Interviewer: A tryptophan on a helix stands out at this site on the target, a phage protein. The binder is a nanobody.

Target sequence: MNQLLPQEVVDQIMREEQHFAAAPQAFFEVWKRGVEIAGPQWFGDGTREGLNQAKSKWDLRPDMLRANDALGVLSSGERMFLSAMFSFYNAREGGAMLKRCHFQGLSDFDGLDLQRRQVIADLLLNYSGW

Starting nanobody: QVKLQQSGGGLVQPGGSLRLSCAASESSSRIIDAGWYRQAPGNQRELVATIFPDGRIKYADSVKGRFTISRDNAKNTVYLQMNNLEPGDTAVYYCNLLVPEDPHNNDYYWGQGTQVTVSS

Modelled complex:
């Protein structure tokens, strides 16, 4: 199909296909880094052991109930980052959490350090639904 | 909206057995992930057992070998079979089911809770 496409177009298509084929595993690795930064208490069984033994993103799924109870005790940057992570799991609830952080758009991430910014960016690049 | 109905539970003597059930609406839900949690008075809620979307099952160490989690997808129901019960198993047990309509919104639902009391 499309045997007449220029080689550089074919090469680009192949690079994109390779990226998306690897994206689920890459997402999980980035998710683990995010959990390390945000704290394991908000994810999975809430333990360091659970984080260390996780085999998939399902082992580190957001604990929406616990996080909503604790948002008031986190710093603004901590809340923003946690909320951004949760929005990849549940867009409605994570979006509502972001709104409570006064998030209006991506420029509001300018208060986050480089490490947190890189996690959010890498999650986006590798996300294709949970 | 999805509603969860728990059943089972009650008072049993040490060594006894109970089976808990947690049913969700068939027409509006497909269980992707299921878990059982318990909470004794004055304690934090703790995970008891989980069935993951990939089919893996995880148990808390305290119940491994005595409890069995299972599900019946045709009935949209999750079960917890509890054998060889001990007084330390006394708690309110909650099911927690993931029934998303799409991969962007993973909504969890909690059952109402079922009291299990193990006493001599």
């Amino acid at each position: 199909m499309n045997q007449l496409l220029p080689q550089e177009v074919v090469d680009q298509i192949m690079r994109e296909e390779q990226h998306f084929a690897a994206a689920p595993q890459a997402f999980f690795e980035v998710w683990k880094r995010g959990v390390e930064i945000a704290g394991p208490q908000w994810f999975g069984d809430g333990t360091r052991e659970g984080l260390n033994q996780a085999k998939s993103k399902w082992d580190l799924r957001p604990d929406m109930l616990r996080a909503n109870d604790a948002l008031g005790v986190l710093s603004s940057g901590e809340r923003m980052f946690l909320s951004a992570m949760f929005s990849f799991y549940n867009a409605r609830e994570g979006g509502a959490m972001l709104k409570r952080c006064h998030f209006q758009g991506l420029s509001d991430f300018d208060g986050l350090d480089l490490q947190r910014r890189q996690v959010i960016a890498d999650l986006l690049l590798n996300y294709s639904g949970w | 909206q999805v509603k969860l109905q728990q059943s089972g539970g009650g008072l049993v003597q040490p060594g006894g057995s109970l089976r808990l059930s947690c049913a969700a609406s068939e027409s509006s839900s497909r269980i992707i992930d299921a878990g059982w949690y318990r909470q004794a008075p004055g304690n934090q809620r703790e995970l008891v057992a989980t069935i993951f979307p990939d089919g893996r099952i995880k148990y808390a160490d305290s119940v491994k070998g005595r409890f069995t989690i299972s599900r019946d997808n045709a009935k949209n129901t999750v079960y917890l079979q509890m054998n060889n019960l001990e007084p330390g198993d006394t708690a309110v047990y909650y099911c927690n089911l993931l029934v998303p309509e799409d991969p962007h919104n993973n909504d969890y639902y909690w059952g109402q809770g079922t009291q299990v009391t193990v006493s001599s």

How do they meet?

Designer: The target's Trp58 lies against the nanobody's Ile32, Phe52, Pro53 and Leu98, while the CDR3 loop runs along target residues 89 to 92 and 127 to 130. Numbering is sequential along each chain, not by an antibody scheme. All structures and binding effects here are a model's predictions, plausible but unmeasured.

Interviewer: The first step is I31V, in CDR1. Is it predicted to improve binding?

Designer: No, it is on a par, so Ile31 stays. Neither side chain steadily touches the target, though the neighbouring Ile32 slips off the target's Trp58.

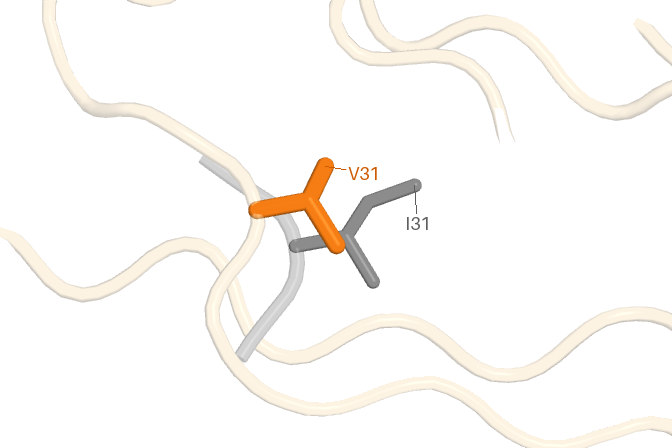
I31V, with no target residue near enough to draw; close-ups show old side chains in gray, new ones in orange and target residues in blue. The close-ups each come from a single predicted structure, whose polar contacts are dashed; the text follows the consensus of the predictions, so the two can differ.

Interviewer: Up, down or flat: predicted binding after F52W in CDR2, with H104W and N106F in CDR3?

Designer: Far down, with no reliable pose. Phe52 originally rests on the target's Trp58 and Asp59. His104 and Asn106 hydrogen-bond to the target's backbone at Ala91 and Tyr89, respectively. Larger rings may not fit these places, but no single substitution can be blamed.

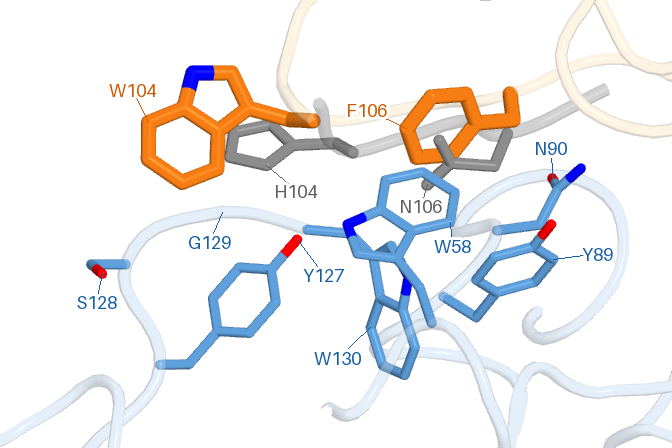
N106F and H104W near the target's Tyr89, Asn90, Tyr127 and Trp130.

Interviewer: Tell me if D33K, in CDR1, compromises binding.

Designer: Yes, severely in the prediction, which settles on no convincing complex. Asp33 forms a salt bridge with the target's Arg61. Lysine puts a long, positive side chain there, which the arginine probably repels.

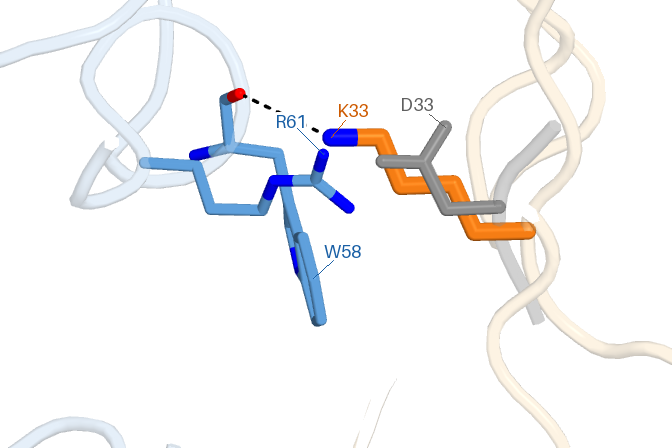
D33K beside the target's Trp58 and Arg61.

Interviewer: Does Y108A, in CDR3, improve on the best design so far?

Designer: Yes, predicted binding improves, and Ala108 is carried forward. Tyr108 lies against the target's Tyr89, whereas alanine has no steady partner, and Ile32 loses touch with the target's Trp58. These losses don't explain the gain; perhaps the bulky ring is awkward here.

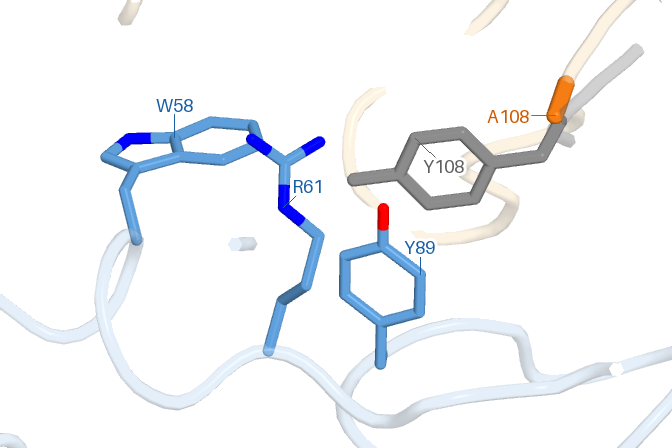
Y108A near the target's Trp58, Arg61 and Tyr89.

Interviewer: Up, down or flat after P103K, D107Y and A108D, all in CDR3?

Designer: Up, by prediction, and all three are kept. Lys103 preserves proline's contact with the target's Gly129 and backbone hydrogen bond to Trp130. Asp107 has a hydrogen bond to the target's Asn90 and a salt bridge to Arg92; tyrosine instead leans on the former and hydrogen-bonds to the latter. Asp108 adds a salt bridge to the target's Arg61 and a hydrogen bond to Tyr89.

Elsewhere, the nanobody's Glu101, Asn96 and Leu47 engage the target's Arg92, Arg61 and Asp45, respectively, while its Arg45 leaves the target's Leu65. Acids meeting both target arginines may help, but the credit belongs to the group.

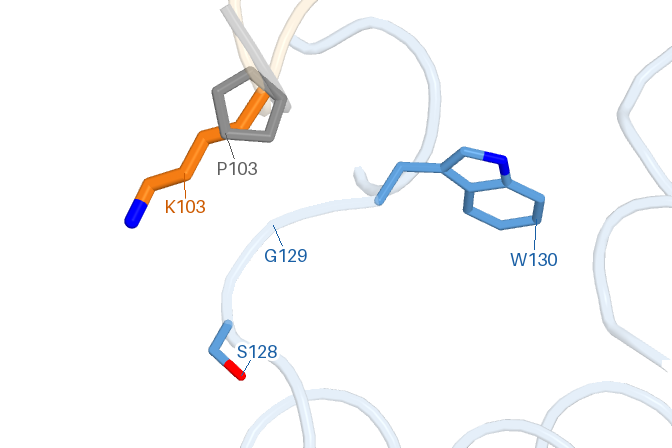
P103K beside the target's Ser128, Gly129 and Trp130.

Interviewer: Do L98D and Y107R, both in CDR3, compromise binding?

Designer: Yes, predicted binding falls sharply. Leu98 covers the target's Trp58 and Arg61; aspartate instead bonds to Arg61 and Tyr89, and the nanobody's Asp108 loses its own bond to that tyrosine. Arg107 abandons the target's Asn90 and Arg92 to pair with Glu93. The new salt bridges apparently don't repay the lost packing, though either substitution could be responsible.

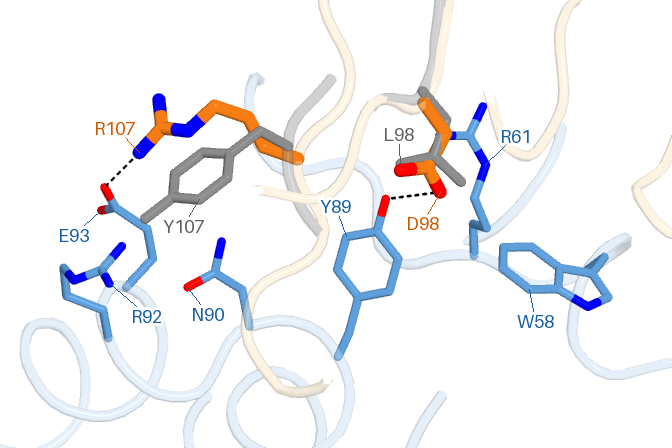
L98D and Y107R among the target's Trp58, Arg61, Tyr89, Arg92 and Glu93.

Interviewer: Do I31V and I32V together, in CDR1, improve binding?

Designer: Yes, it is predicted to improve, and both valines stay. Position 31 remains out of contact. Ile32, back against the target's Trp58 by now, becomes a valine with no steady contact in this model. The contacts don't account for the improvement. The earlier neutral result for I31V hints at position 32, but that comes from a different background.

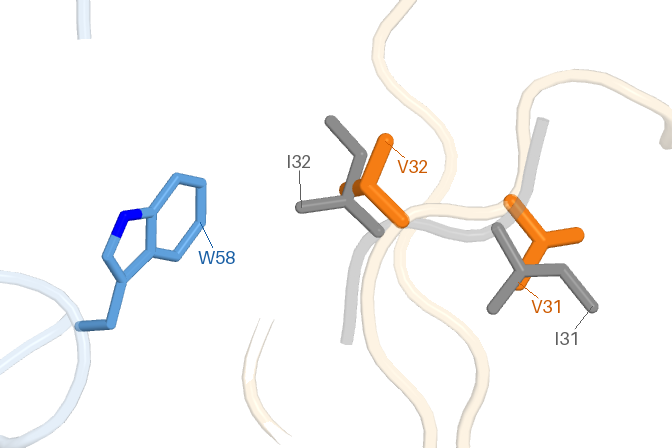
I32V and I31V, with the target's Trp58.

Interviewer: Up, down or flat after I57K, in CDR2?

Designer: Far down in the prediction, although neither residue holds any steady contact with the target. One possibility is that isoleucine supports the loop presenting the nanobody's Arg56 and Lys58, which pair with the target's Asp59 and Asp45.

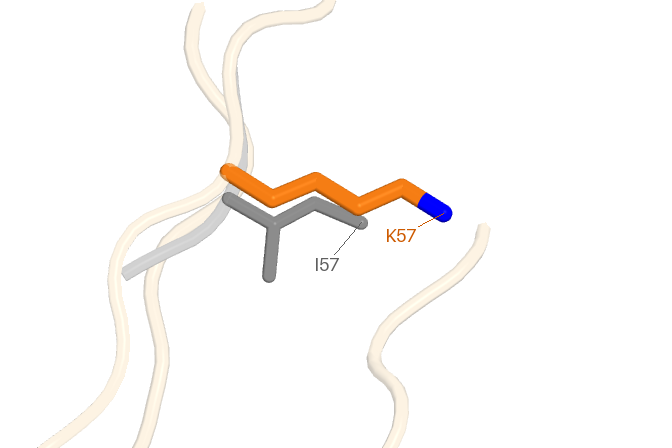
I57K, with no target residue close enough to be drawn.

Interviewer: Tell me if P53V in CDR2, with P100K in CDR3, compromises binding.

Designer: Yes, modelled binding weakens. Pro53 sits against the target's Trp58 and valine does not. Lys100 reaches that ring, which Pro100 does not. Both substitutions remove a proline and might loosen a loop, so the cause is unresolved.

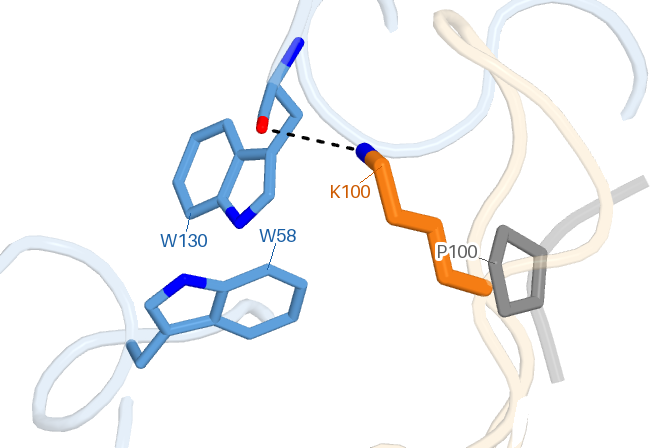
P100K near the target's Trp58 and Trp130.

Interviewer: Is E101G, in CDR3, an improvement on the best design so far?

Designer: No, predicted binding declines steeply. Glycine forfeits the salt bridge to the target's Arg92. The nanobody's Lys103, His104 and Tyr107 also lose contacts with the target's Trp130, Tyr127 and Asn90, respectively. That suggests the glutamate steadies much of the loop, while glycine lets it flex.

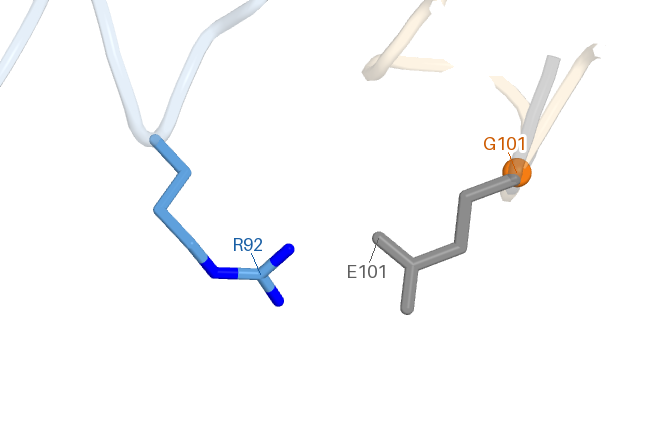
E101G beside the target's Arg92.

Interviewer: Up, down or flat after Y107D, in CDR3?

Designer: Flat, as modelled, so tyrosine stays. Aspartate trades packing against the target's Asn90 for a hydrogen bond, and the hydrogen bond to Arg92 for a salt bridge. These look like comparable ways to engage the same partners.

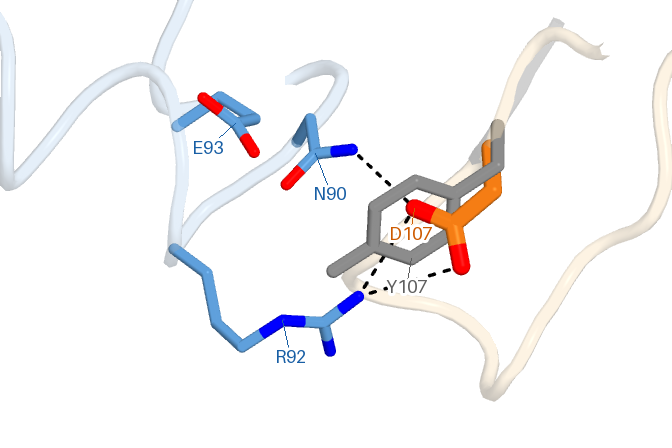
Y107D near the target's Asn90, Arg92 and Glu93.

Interviewer: Does N105R, in CDR3, compromise binding?

Designer: Yes, it is expected to weaken. Asn105 hydrogen-bonds to the target's backbone at Ala91 and Arg92. Arginine merely rests against Ala91 and brings its positive charge close to Arg92, so lost bonds and repulsion probably both contribute.

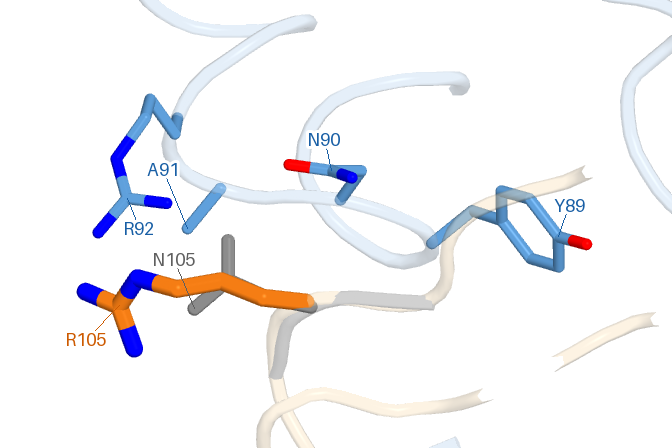
N105R beside the target's Asn90, Ala91 and Arg92.

Interviewer: Does combining I57K in CDR2 with P100K in CDR3 improve binding?

Designer: No, the prediction is much poorer. Unlike proline, Lys100 touches the target's Trp58 and hydrogen-bonds to the backbone of Trp130, while position 57 still has no partner. I57K alone causes a large drop, and these added contacts fail to rescue it.

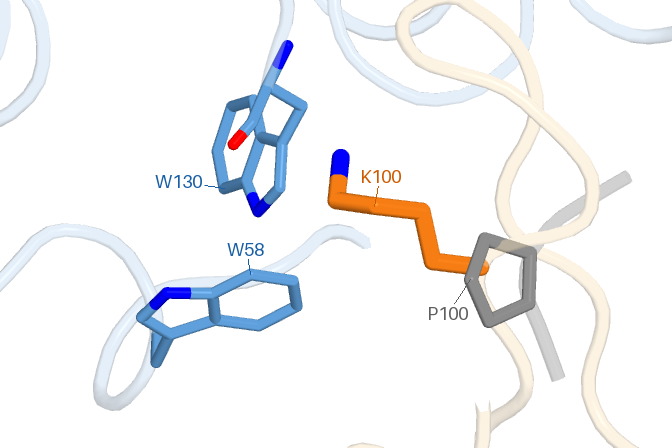
P100K with the target's Trp58 and Trp130.

Interviewer: Up, down or flat after N105Y, in CDR3?

Designer: Far down, and the prediction finds no dependable pose. Taken with the arginine result, this suggests that the target's backbone at Ala91 and Arg92 suits asparagine's compact amide and accommodates large side chains poorly.

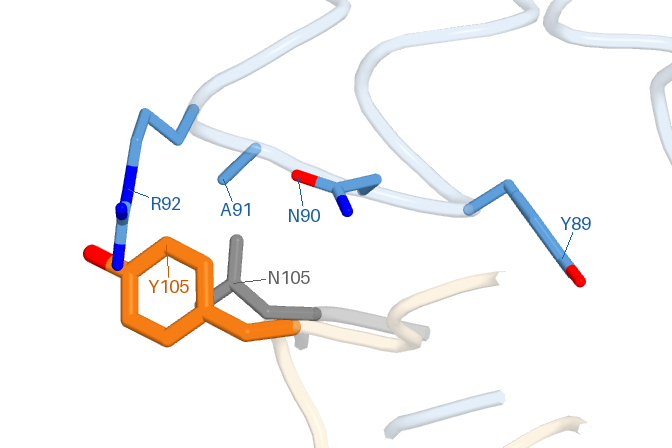
N105Y near the target's Tyr89, Ala91 and Arg92.

Interviewer: Tell me if L98G, in CDR3, compromises binding.

Designer: Yes, computed binding drops. Leucine lies against the target's Trp58 and Arg61, whereas glycine only grazes the arginine. Together with the earlier variant containing Asp98, this points to a need for hydrophobic bulk beside the tryptophan.

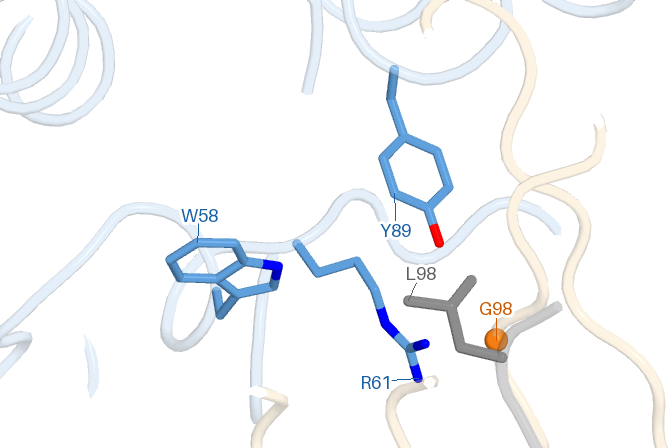
L98G among the target's Trp58, Arg61 and Tyr89.

Interviewer: Do K58L in CDR2 and Y107S in CDR3 improve binding?

Designer: No, it is predicted to decline greatly. Leucine cannot keep the salt bridge from the nanobody's Lys58 to the target's Asp45. Ser107 only brushes the target's Asn90 and lets go of Arg92, which also loses its bridge to the nanobody's Glu101. Either loss could matter.

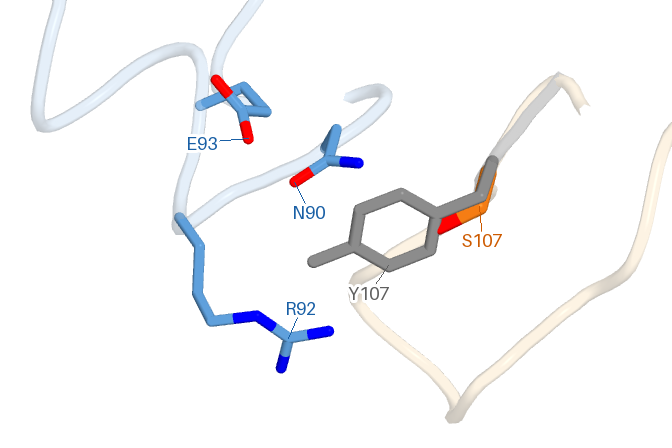
Y107S beside the target's Asn90, Arg92 and Glu93.

Interviewer: Up, down or flat after D33S, in CDR1?

Designer: Up in the prediction, and Ser33 is kept. A hydrogen bond replaces the salt bridge to the target's Arg61. Since the nanobody's Asp108 now pairs with that arginine, a small neutral partner may fit better than another acid. This is consistent with lysine's poor showing, as serine brings no opposing charge.

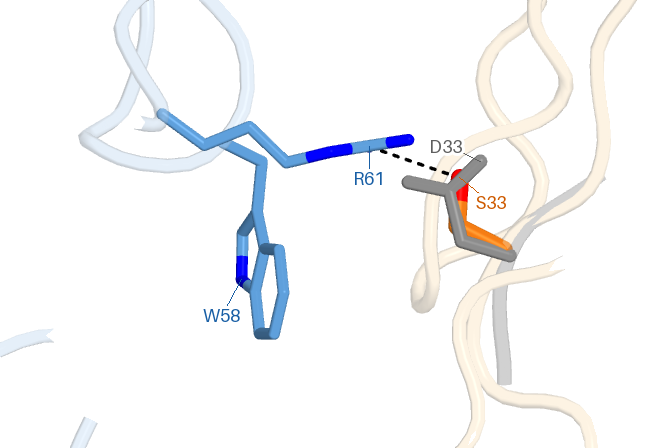
D33S next to the target's Trp58 and Arg61.

Interviewer: Does P53S in CDR2, with Y107D in CDR3, compromise binding?

Designer: Yes, predicted binding is weaker. Ser53 loses proline's contact with the target's Trp58, and the nanobody's Phe52 and Arg56 lose packing against the target's Asp59 and Lys55. Asp107 again bonds to the target's Asn90 and Arg92 in place of tyrosine. That exchange is neutral on the earlier background, so suspicion falls on P53S, without proof.

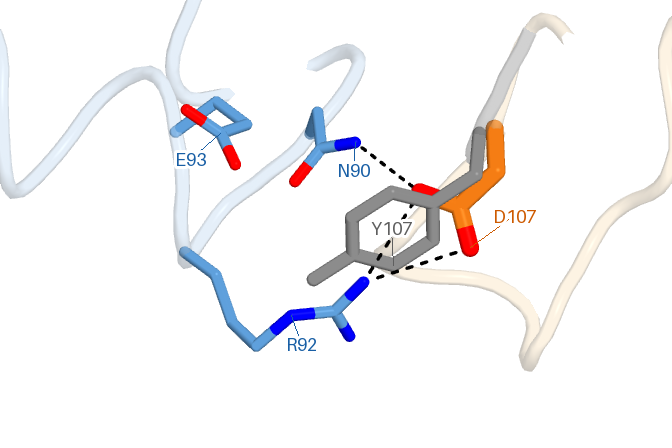
Y107D with the target's Asn90, Arg92 and Glu93.

Interviewer: Which design is best overall?

Designer: The one from the D33S step, carrying I31V, I32V, D33S, P103K, D107Y and Y108D relative to the start. It is predicted to bind far better, with a confidently modelled interface in which Val32 does touch the target's Trp58.

Final nanobody: QVKLQQSGGGLVQPGGSLRLSCAASESSSRVVSAGWYRQAPGNQRELVATIFPDGRIKYADSVKGRFTISRDNAKNTVYLQMNNLEPGDTAVYYCNLLVPEDKHNNYDYWGQGTQVTVSS

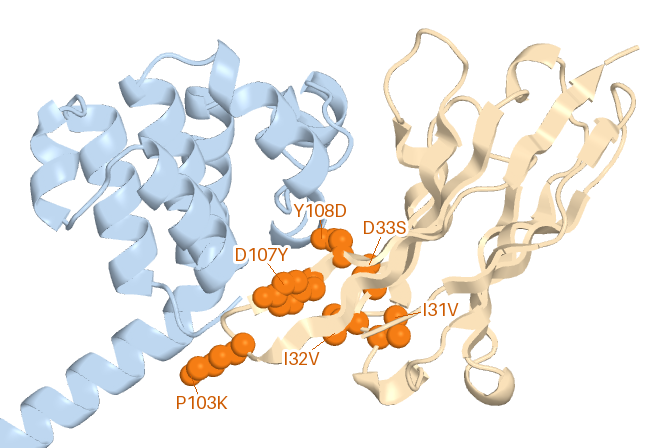
The final complex, with the target pale blue, the nanobody pale orange and side chains that differ from the start as orange spheres.

Interviewer: What does this target want from a binder?

Designer: The predictions favor nonpolar side chains around the target's Trp58, supplied by Val32, Phe52, Pro53 and Leu98. For the target's Arg61, they favor a small polar residue at 33 alongside Asn96 and Asp108. The target's Arg92 suits glutamate at 101 and either tyrosine or aspartate at 107, while its Asp59 and Asp45 pair with the positive Arg56 and Lys58.

The nanobody's residues 103 to 106 supply hydrogen bonds to the target's backbone, with asparagine preferred at 105. Ile57 appears worth keeping even without a contact.

The predictions argue against positive charge at 33 or 105, lysine at 57, a large ring at 105 and glycine at 98 or 101. Less certainly, they discourage tyrosine at 108, replacing Pro53 or Lys58, and enlarging 52, 104 and 106 together.